# Designing an antibody against SdhE

The target is SdhE, an FAD assembly factor from Cardiobacteriaceae. The modelled site combines its N-terminal helix, a later helix and the adjoining loops.

Target sequence: MNPRLAWLSRRGIKELDIVLQSYLQDDYADAPPAEQQAFASLLEYQDPDILDRLFHGVEDSNAQIAALVVRLRGR

Starting antibody Fv: VH: QVELVQSGAEVKKPGESLKISCKGSGYTSTNYIIGWVRQAPGKGLEWMGEINMGSGDAEYSPSFQGQVTISADKSISTAYLQWSSLKASDTAMYYCARFELALDAFLYWGQGTLVTVSS VL: DIALTQPASVSGSPGQSITISCTGTSSDGGEFGYVSWYQQHPGKAPKLMIYEDSKRPSGVSNRFSGSKSGNTASLTISGLQAEDEADYYCSSSLTEPIMEVFGGGTKLTVL

Here is the predicted structure of the unmutated complex.
């Protein structure tokens, strides 16, 4: 596991930590490169922006991130 | 167009304190990593440690643990490197650099801050 | 822990190809990750030339190529030019704890 990805996946918010850390542990390594890059980009967002996409129906304008969010919501 | 601009050169005496800065611009991200890299005169690059700008948590090289403090003010996109008591051996160029997760590498580098510590 | 060993210097003539090696050693079984290569001209900040062992950032000439086999990474510069004269550093990270390691650096001289 990439330690910097793990570090940036720990947000201290239970809902985010569950989704982000379980994806990193279970799915990231086998994901296509474009999805891996989208995950890295998503981690640069502020917590409210990630929460909005995961839990409040906000659609991201970046197609790769939008596709990743659909996968994350299904967890 | 990401830029890292570091504070200016410093001339100090042993035992003095110092805090140097690295200010980022050209992007609105708040969750990224800034590393600090030392280069003594005529020597190679040494990773000192880095800070998670989002959390404010820092990680240190074992060689620098307890010797410096890395901190940040994310409201102004600025990371800091500070000494409570400088030594002559702290004379070096200090670079900040932004780690890019997508590249797994330090892509953006500051111009460097030369710190000279002499009696 | 891990150490990255580079030759202190290499040299070549304009138009030649040269290769700089970077060999990792680990005394505790730590796994090193992707290798990056940085170019540093005198008085300047380092510039990322290669990431993820073999990839080039935007704006880096395709004369620069990287590879890794086992614990040895290589930076190859083809069509050597005077402006390639610089110091070159490899770097890699440990998987735990977070730590970045730079090689000792290689001075490239173009004769």
């Amino acid at each position: 596991m990439n330690p910097r990805l793990a570090w940036l996946s720990r947000r201290g918010i239970k809902e985010l930590d569950i989704v982000l850390q379980s994806y990193l542990q279970d799915d990231y390594a086998d994901a296509p490169p474009a999805e891996q890059q989208a995950f890295a980009s998503l981690l640069e967002y502020q917590d409210p922006d990630i929460l909005d996409r995961l839990f409040h129906g906000v659609e991201d304008s970046n197609a790769q991130i939008a596709a990743l969010v659909v996968r994350l919501r299904g967890r | 167009q990401v830029e890292l601009v570091q504070s200016g050169a410093e001339v100090k005496k042993p035992g003095e304190s110092l805090k140097i800065s690295c200010k980022g611009s050209g992007y609105t991200s708040t969750n990224y990593i800034i590393g600090w890299v030392r280069q003594a005169p005529g020597k190679g690059l040494e990773w000192m440690g880095e800070i998670n700008m989002g959390s404010g948590d820092a990680e240190y090289s074992p060689s620098f643990q307890g010797q410096v403090t890395i901190s940040a003010d994310k409201s102004i996109s600025t990371a800091y490197l500070q000494w409570s008591s400088l030594k002559a051996s702290d004379t070096a160029m200090y670079y900040c650099a932004r780690f890019e997760l997508a590249l797994d590498a330090f892509l953006y580098w500051g111009q460097g801050t030369l710190v000279t510590v002499s009696s | 822990d891990i150490a990255l060993t580079q030759p202190a210097s290499v040299s070549g003539s304009p138009g030649q190809s040269i290769t700089i090696s970077c060999t990792g050693t680990s005394s505790d079984g730590g796994e090193f990750g992707y290798v990056s290569w940085y170019q540093q001209h005198p008085g300047k900040a380092p510039k990322l030339m290669i990431y993820e062992d073999s990839k080039r950032p935007s704006g880096v000439s395709n004369r620069f190529s990287g590879s890794k086999s086992g614990n040895t990474a290589s930076l190859t510069i083809s069509g050597l030019q005077a402006e390639d004269e610089a110091d070159y550093y490899c770097s890699s990270s440990l998987t735990e704890p977070i730590m970045e390691v730079f090689g000792g650096g290689t001075k490239l001289t173009v004769l």

All structures and binding effects here are computed estimates, untested by experiment. Numbering runs sequentially along each chain, and antibody residues are marked heavy or light. Each design is compared with the template, the best design so far, and only a new template carries substitutions forward.

At the start, target R4 forms salt bridges with heavy E50 and light E100, while target E44 pairs with heavy R98. Heavy I33 lies against target R4, W7 and L8, and CDR-H2 gathers around that tryptophan.

## Heavy N31I

Problem: What happens when heavy N31I replaces a CDR-H1 amide with a hydrocarbon?

Solution: The substitution is predicted to impair binding. Asparagine rests against target R11 and E44 and hydrogen-bonds to the backbone of target Y45. Isoleucine only grazes this region, probably because its side chain offers no hydrogen bond.

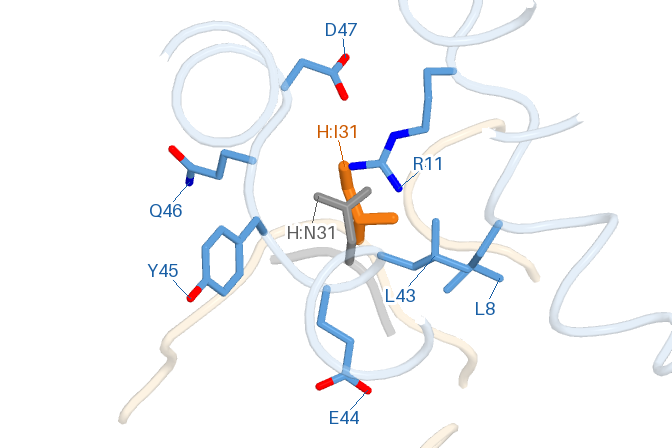
Heavy N31I, with the old side chain gray, the new one orange, and target residues including R11, E44 and Y45 blue. Each close-up shows one of several predicted models, with close polar atoms joined by dashes; a bond that most other predictions lack is treated as absent in the text.

## Heavy Y32L and light I98F

Problem: How does the antibody fare when heavy Y32L removes a ring from CDR-H1 and light I98F adds one to CDR-L3?

Solution: The calculation disfavors the pair. Heavy position 32 skims target L8 either way. Light F98 keeps isoleucine's packing with target P3 and R4 but loses W7, and heavy N31 loses its bond to target Y45. Neither substitution can be blamed alone.

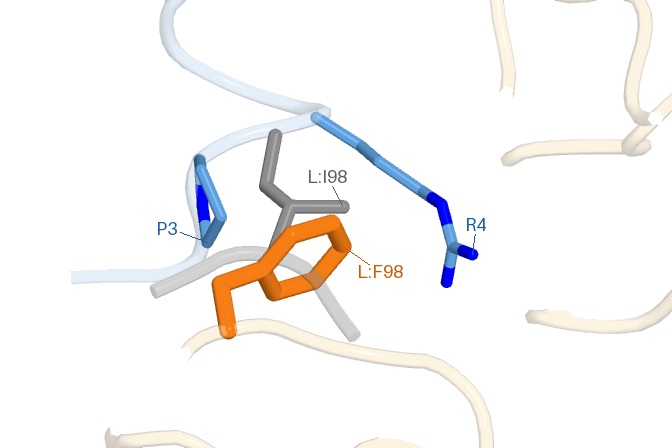
Light I98F beside target P3 and R4, with the old binder overlaid on the new pose.

## Heavy L101I

Problem: Does moving a methyl branch in CDR-H3, through heavy L101I, matter?

Solution: It is predicted to improve binding, and this design becomes the template. Isoleucine retains leucine's contacts with target R4, L5, L8 and A40, giving up L43. Heavy N31 trades its bond to the target Y45 backbone for bonds to the backbones of target L8 and L43, and heavy N52 bonds to that of target W7. The altered shape may seat neighboring loops better while still covering this largely nonpolar patch.

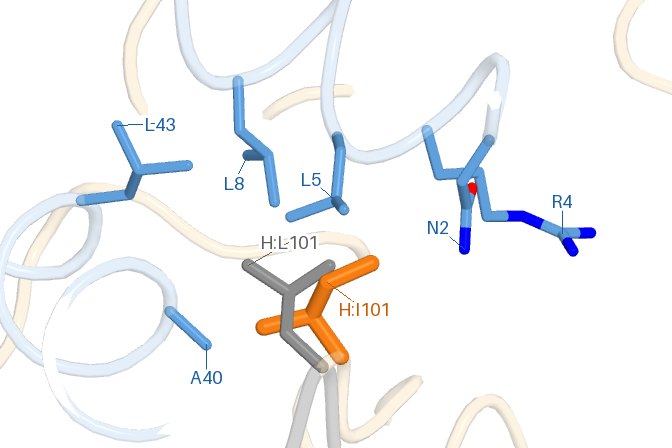
Heavy L101I among target R4, L5, L8, A40 and L43.

## Heavy D57W

Problem: What follows when heavy D57W puts a large aromatic side chain in CDR-H2?

Solution: The change is predicted to be severely damaging. Aspartate packs against target W7, whereas tryptophan hardly meets it. Heavy N31 also loses its packing with target E44, although light S93 gains a hydrogen bond to target R4. The ring may be too bulky to settle here.

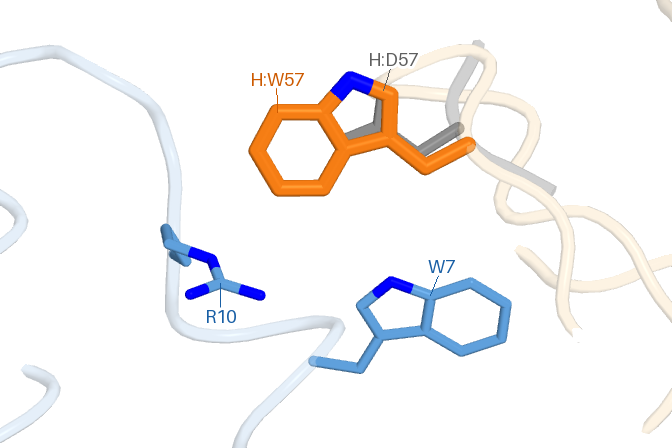
Heavy D57W near target W7 and R10.

## Heavy T30Y

Problem: How does a large aromatic fare in CDR-H1, as heavy T30Y?

Solution: Favored by the calculation, this design is the new template. Tyrosine lies against target Q46 as threonine does, and its backbone now hydrogen-bonds to that of target E44. Heavy S29 also bonds to target E44, suggesting that the ring helps position the loop.

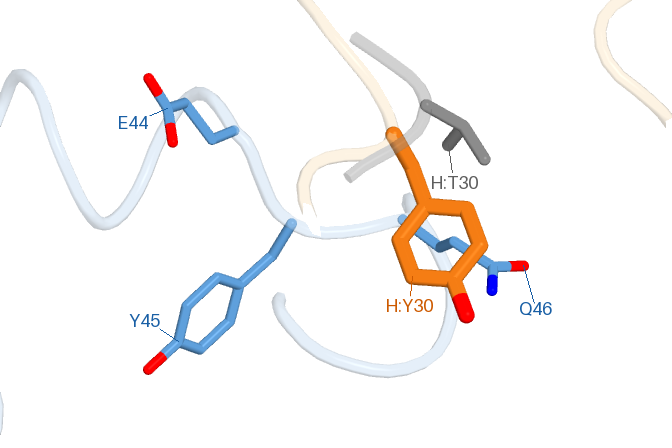
Heavy T30Y alongside target E44, Y45 and Q46.

## Heavy R98N

Problem: What does heavy R98N do by removing a positive charge at the base of CDR-H3?

Solution: It is predicted to impair binding greatly. Arginine makes a salt bridge with target E44, which a short, neutral asparagine cannot reproduce. That loss is a plausible cause, but the modelled placement is too uncertain to describe new contacts.

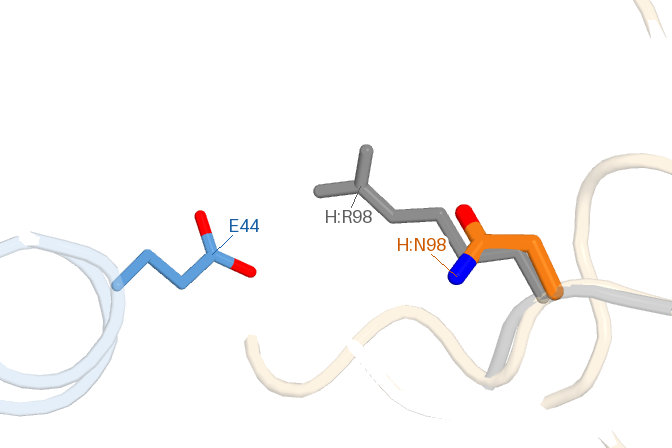
Heavy R98N with target E44.

## Light G33S

Problem: Does adding a small polar side chain to CDR-L1 with light G33S change anything?

Solution: The substitution is predicted to be tolerated, with no clear gain, so the template stays. Neither glycine nor serine makes lasting contact with the target, which probably explains the indifference.

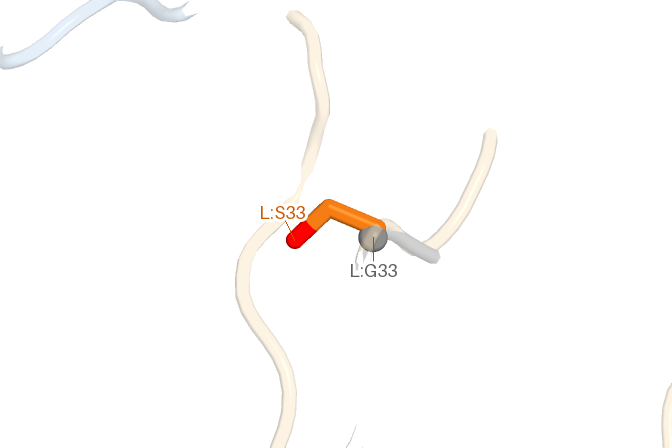
Light G33S, with no target residue near enough to draw.

## Heavy Y30R

Problem: What happens when heavy Y30R exchanges the CDR-H1 ring for a flexible, charged chain?

Solution: The design is disfavored by the calculation. Arginine preserves both the backbone bond with target E44 and the packing against target Q46, so the contacts do not explain the result.

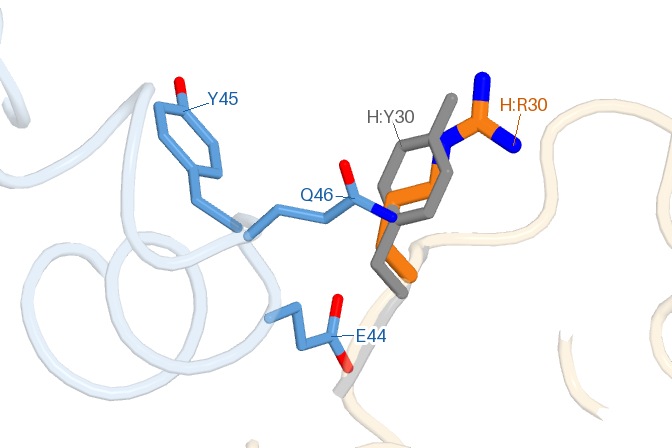
Heavy Y30R beside target E44, Y45 and Q46.

## Light I98Y

Problem: How does CDR-L3 respond to the phenol ring introduced by light I98Y?

Solution: Predicted binding is essentially unchanged, and the template keeps isoleucine. Here isoleucine contacts target P3 and W7, whereas tyrosine contacts target P3 and R4 and hydrogen-bonds to the latter. The gains and losses may cancel.

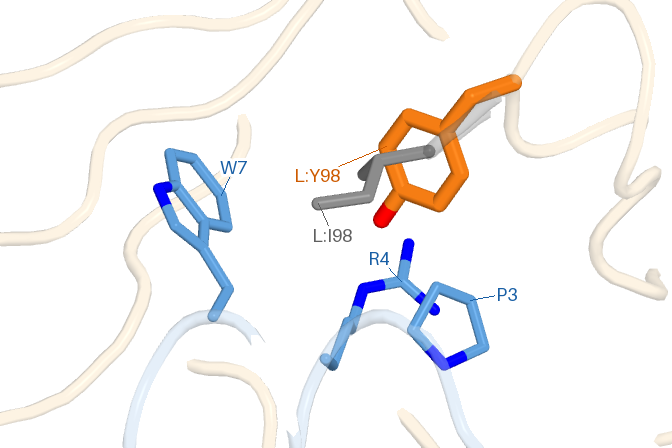
Light I98Y with target P3, R4 and W7.

## Heavy Y30R and heavy F106L

Problem: What if heavy Y30R comes with heavy F106L, which shrinks a CDR-H3 side chain?

Solution: The calculation strongly disfavors this combination. Heavy R30 still meets target Q46 but loses the backbone bond with target E44, and heavy L106 loses phenylalanine's faint contact with target R4. Heavy N31 leaves target R11 and switches its bonds from target L8 and L43 back to Y45. New CDR-H3 contacts with target N2 apparently cannot compensate. Since heavy Y30R alone costs less, the phenylalanine may support the loops' arrangement.

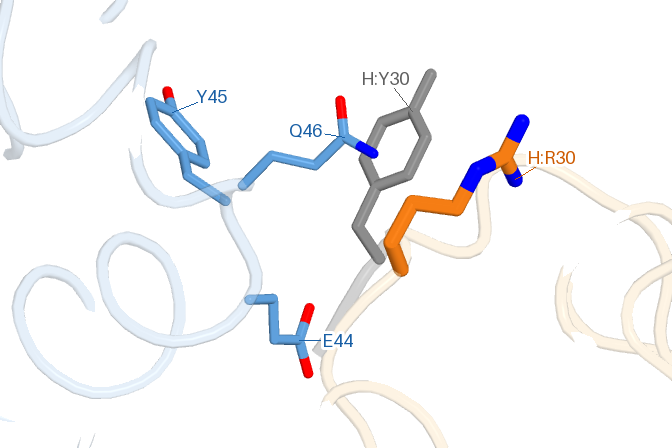
Heavy Y30R near target E44, Y45 and Q46.

## Heavy S29G and heavy D104S

Problem: What comes of trimming CDR-H1 with heavy S29G and CDR-H3 with heavy D104S?

Solution: Together they are predicted to be damaging. Heavy S29 hydrogen-bonds to target E44 and heavy D104 to target N2, but their replacements only brush those partners. Heavy N31 also loses target R11, while light S93 gains a bond to target R4. Shorter reach is a likely cause, though the two effects cannot be separated.

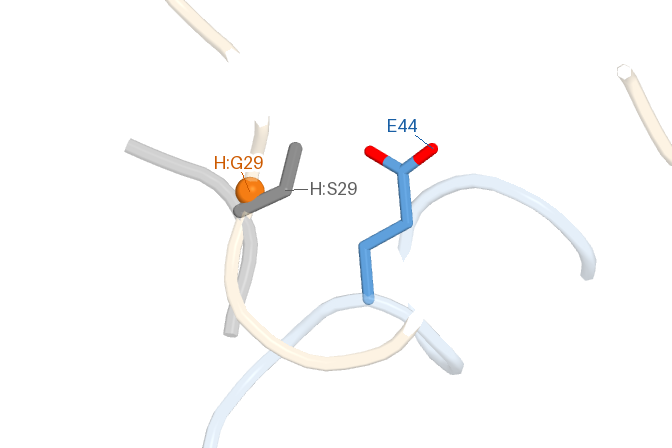
Heavy S29G next to target E44.

## Heavy I101N

Problem: How does a polar residue of similar size fare in CDR-H3, as heavy I101N?

Solution: It is predicted to impair binding. Asparagine stays against target L5 and A40 but loses isoleucine's contacts with target R4 and L8. An amide probably pays for shedding water on a patch that suits hydrocarbon.

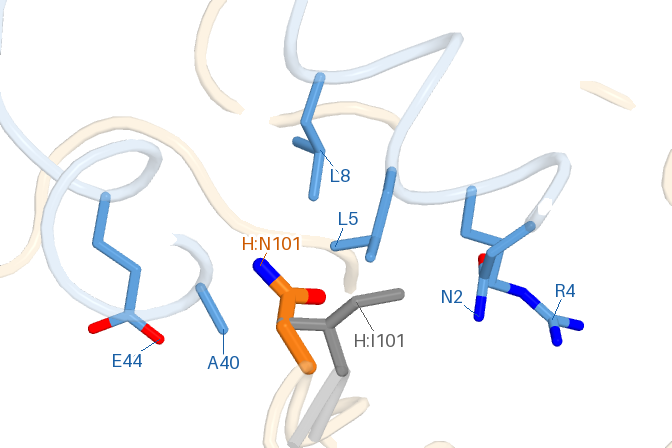
Heavy I101N among target R4, L5, L8 and A40.

## Heavy D104N and light P97I

Problem: What results when heavy D104N neutralizes a CDR-H3 charge and light P97I replaces a CDR-L3 proline?

Solution: The pair is predicted to be advantageous, and both enter the template. Heavy N104 keeps the hydrogen bond to target N2. Light I97 grazes target P3, where proline has no stable contact, and light S93 gains a bond to target R4. Removing the charge or freeing the loop's backbone could each help, but neither is tested alone.

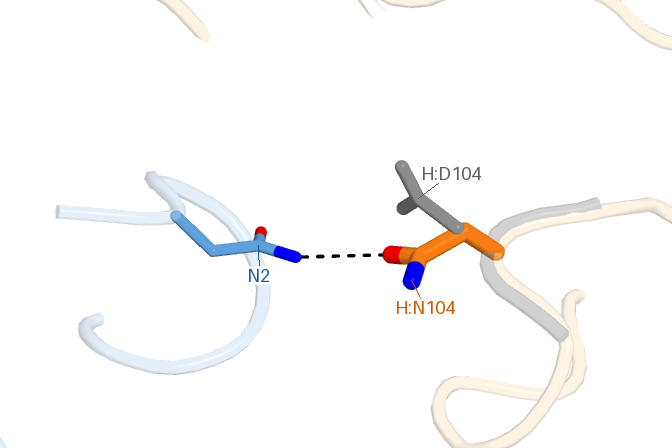
Heavy D104N beside target N2.

## Heavy F99Y

Problem: Does the hydroxyl that heavy F99Y adds to CDR-H3 make a difference?

Solution: It is predicted to be tolerated without benefit, and is not kept. Both rings lie against target R4. Tyrosine adds a hydrogen bond to that arginine while light S93 loses its own, possibly an even exchange.

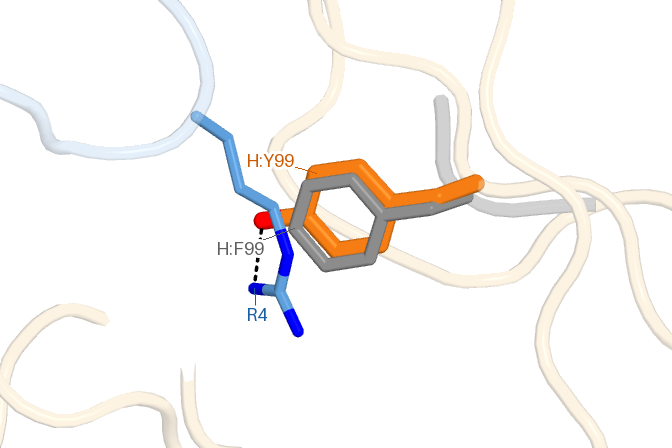
Heavy F99Y with target R4.

## Light L94T and light I98Y

Problem: What happens when light L94T accompanies light I98Y in CDR-L3?

Solution: The calculation disfavors this design. Light position 94 remains at the fringe of target P3. Light Y98 loses isoleucine's packing with target P3, R4 and W7, and light S93 loses its bond to target R4. Because tyrosine is tolerated in an earlier template, its fit may depend on the surrounding loop.

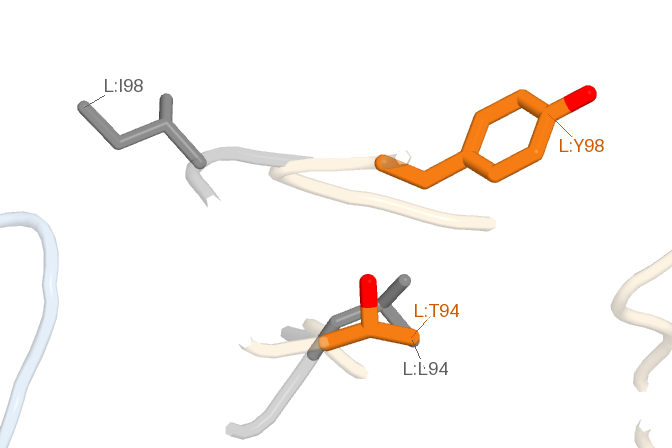
Light I98Y and L94T, with the old binder overlaid on the new pose and no target residue near enough to draw.

## Heavy Y30L and light E100Q

Problem: How do heavy Y30L, removing a CDR-H1 ring, and light E100Q, removing a CDR-L3 charge, fare together?

Solution: They are predicted to impair binding. Heavy L30 retains target Q46 but loses the backbone bond with target E44, and heavy S29 and N31 rearrange their hydrogen bonds. Light Q100 offers target R4 a hydrogen bond in place of a salt bridge. Either loss could contribute.

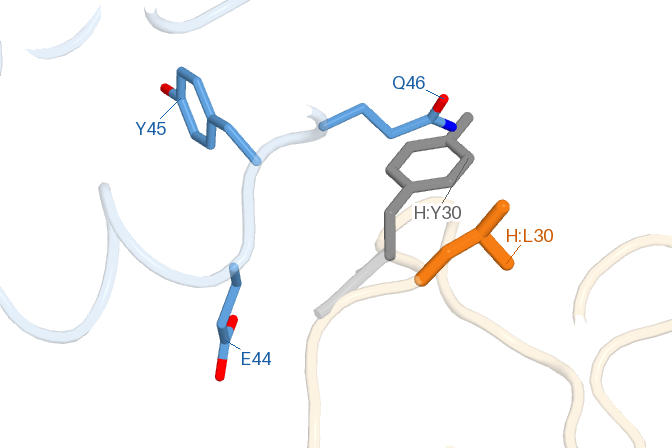
Heavy Y30L alongside target E44, Y45 and Q46.

## Heavy E100R

Problem: What does reversing a CDR-H3 charge with heavy E100R do?

Solution: The reversal is predicted to be damaging. Glutamate sits near the like-charged target E44, and arginine turns that encounter into a salt bridge. However, heavy Y30 and N31 lose their backbone bonds with target E44, and heavy S29 shifts its bond to that residue's backbone. Disturbing CDR-H1 seems to outweigh both the bridge and a new bond from the heavy A102 backbone to target Q37.

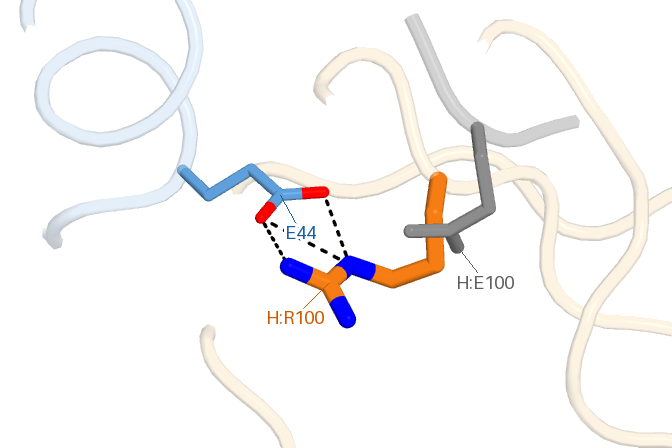
Heavy E100R next to target E44.

## Heavy F99G

Problem: What follows when heavy F99G removes a CDR-H3 side chain altogether?

Solution: This design is disfavored by the calculation. Phenylalanine's packing against target R4 disappears, and light S93 and I98 also lose contact with that arginine. Since tyrosine is tolerated here, a ring probably helps hold it in place.

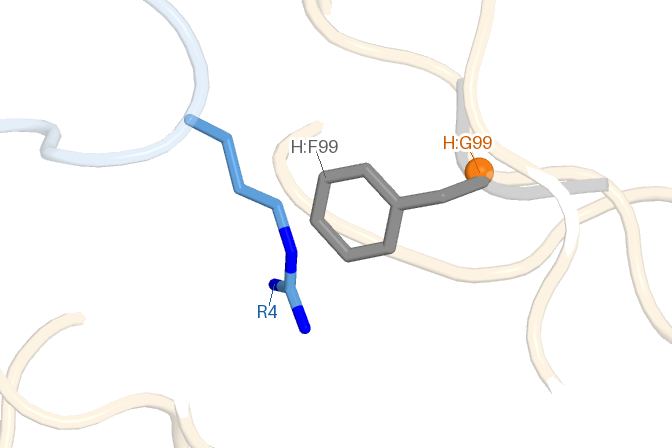
Heavy F99G near target R4.

## The final design

The best design overall carries heavy T30Y, L101I and D104N with light P97I. It is predicted to bind far better than the starting antibody, and its interface is modelled with confidence.

Final sequence: VH: QVELVQSGAEVKKPGESLKISCKGSGYTSYNYIIGWVRQAPGKGLEWMGEINMGSGDAEYSPSFQGQVTISADKSISTAYLQWSSLKASDTAMYYCARFEIALNAFLYWGQGTLVTVSS VL: DIALTQPASVSGSPGQSITISCTGTSSDGGEFGYVSWYQQHPGKAPKLMIYEDSKRPSGVSNRFSGSKSGNTASLTISGLQAEDEADYYCSSSLTEIIMEVFGGGTKLTVL

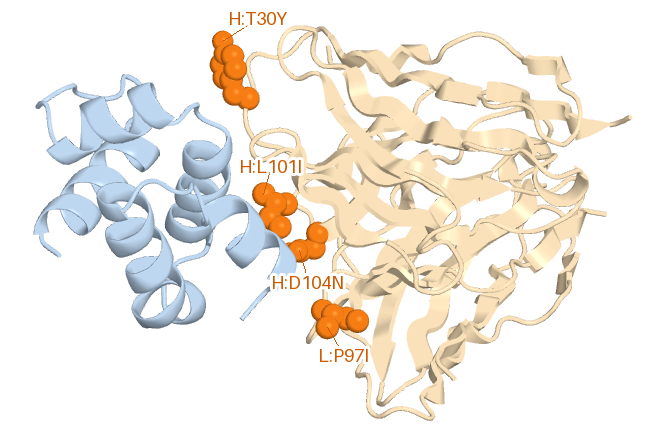
The final complex, with the target pale blue, the binder pale orange and side chains that differ from the start as orange spheres.

## What SdhE wants from a binder

The predictions favor surrounding target R4 with acidic side chains at heavy 50 and light 100 and an aromatic ring at heavy 99. On the nonpolar patch of target L5, L8 and A40, they prefer isoleucine at heavy 101 to leucine or asparagine. Heavy I33, light I98 and the polar residues of CDR-H2 cover target W7, while heavy 104 supplies a hydrogen-bonding partner for target N2.

Around target E44, the predictions favor arginine at heavy 98 and an intact CDR-H1 network: serine at heavy 29, tyrosine at heavy 30 against target Q46, and asparagine at heavy 31 reaching the target backbone.

They argue against tryptophan at heavy 57, isoleucine at heavy 31, asparagine at heavy 98 and glycine at heavy 99. They also disfavor arginine at heavy 100, where a new salt bridge comes at the expense of existing hydrogen bonds.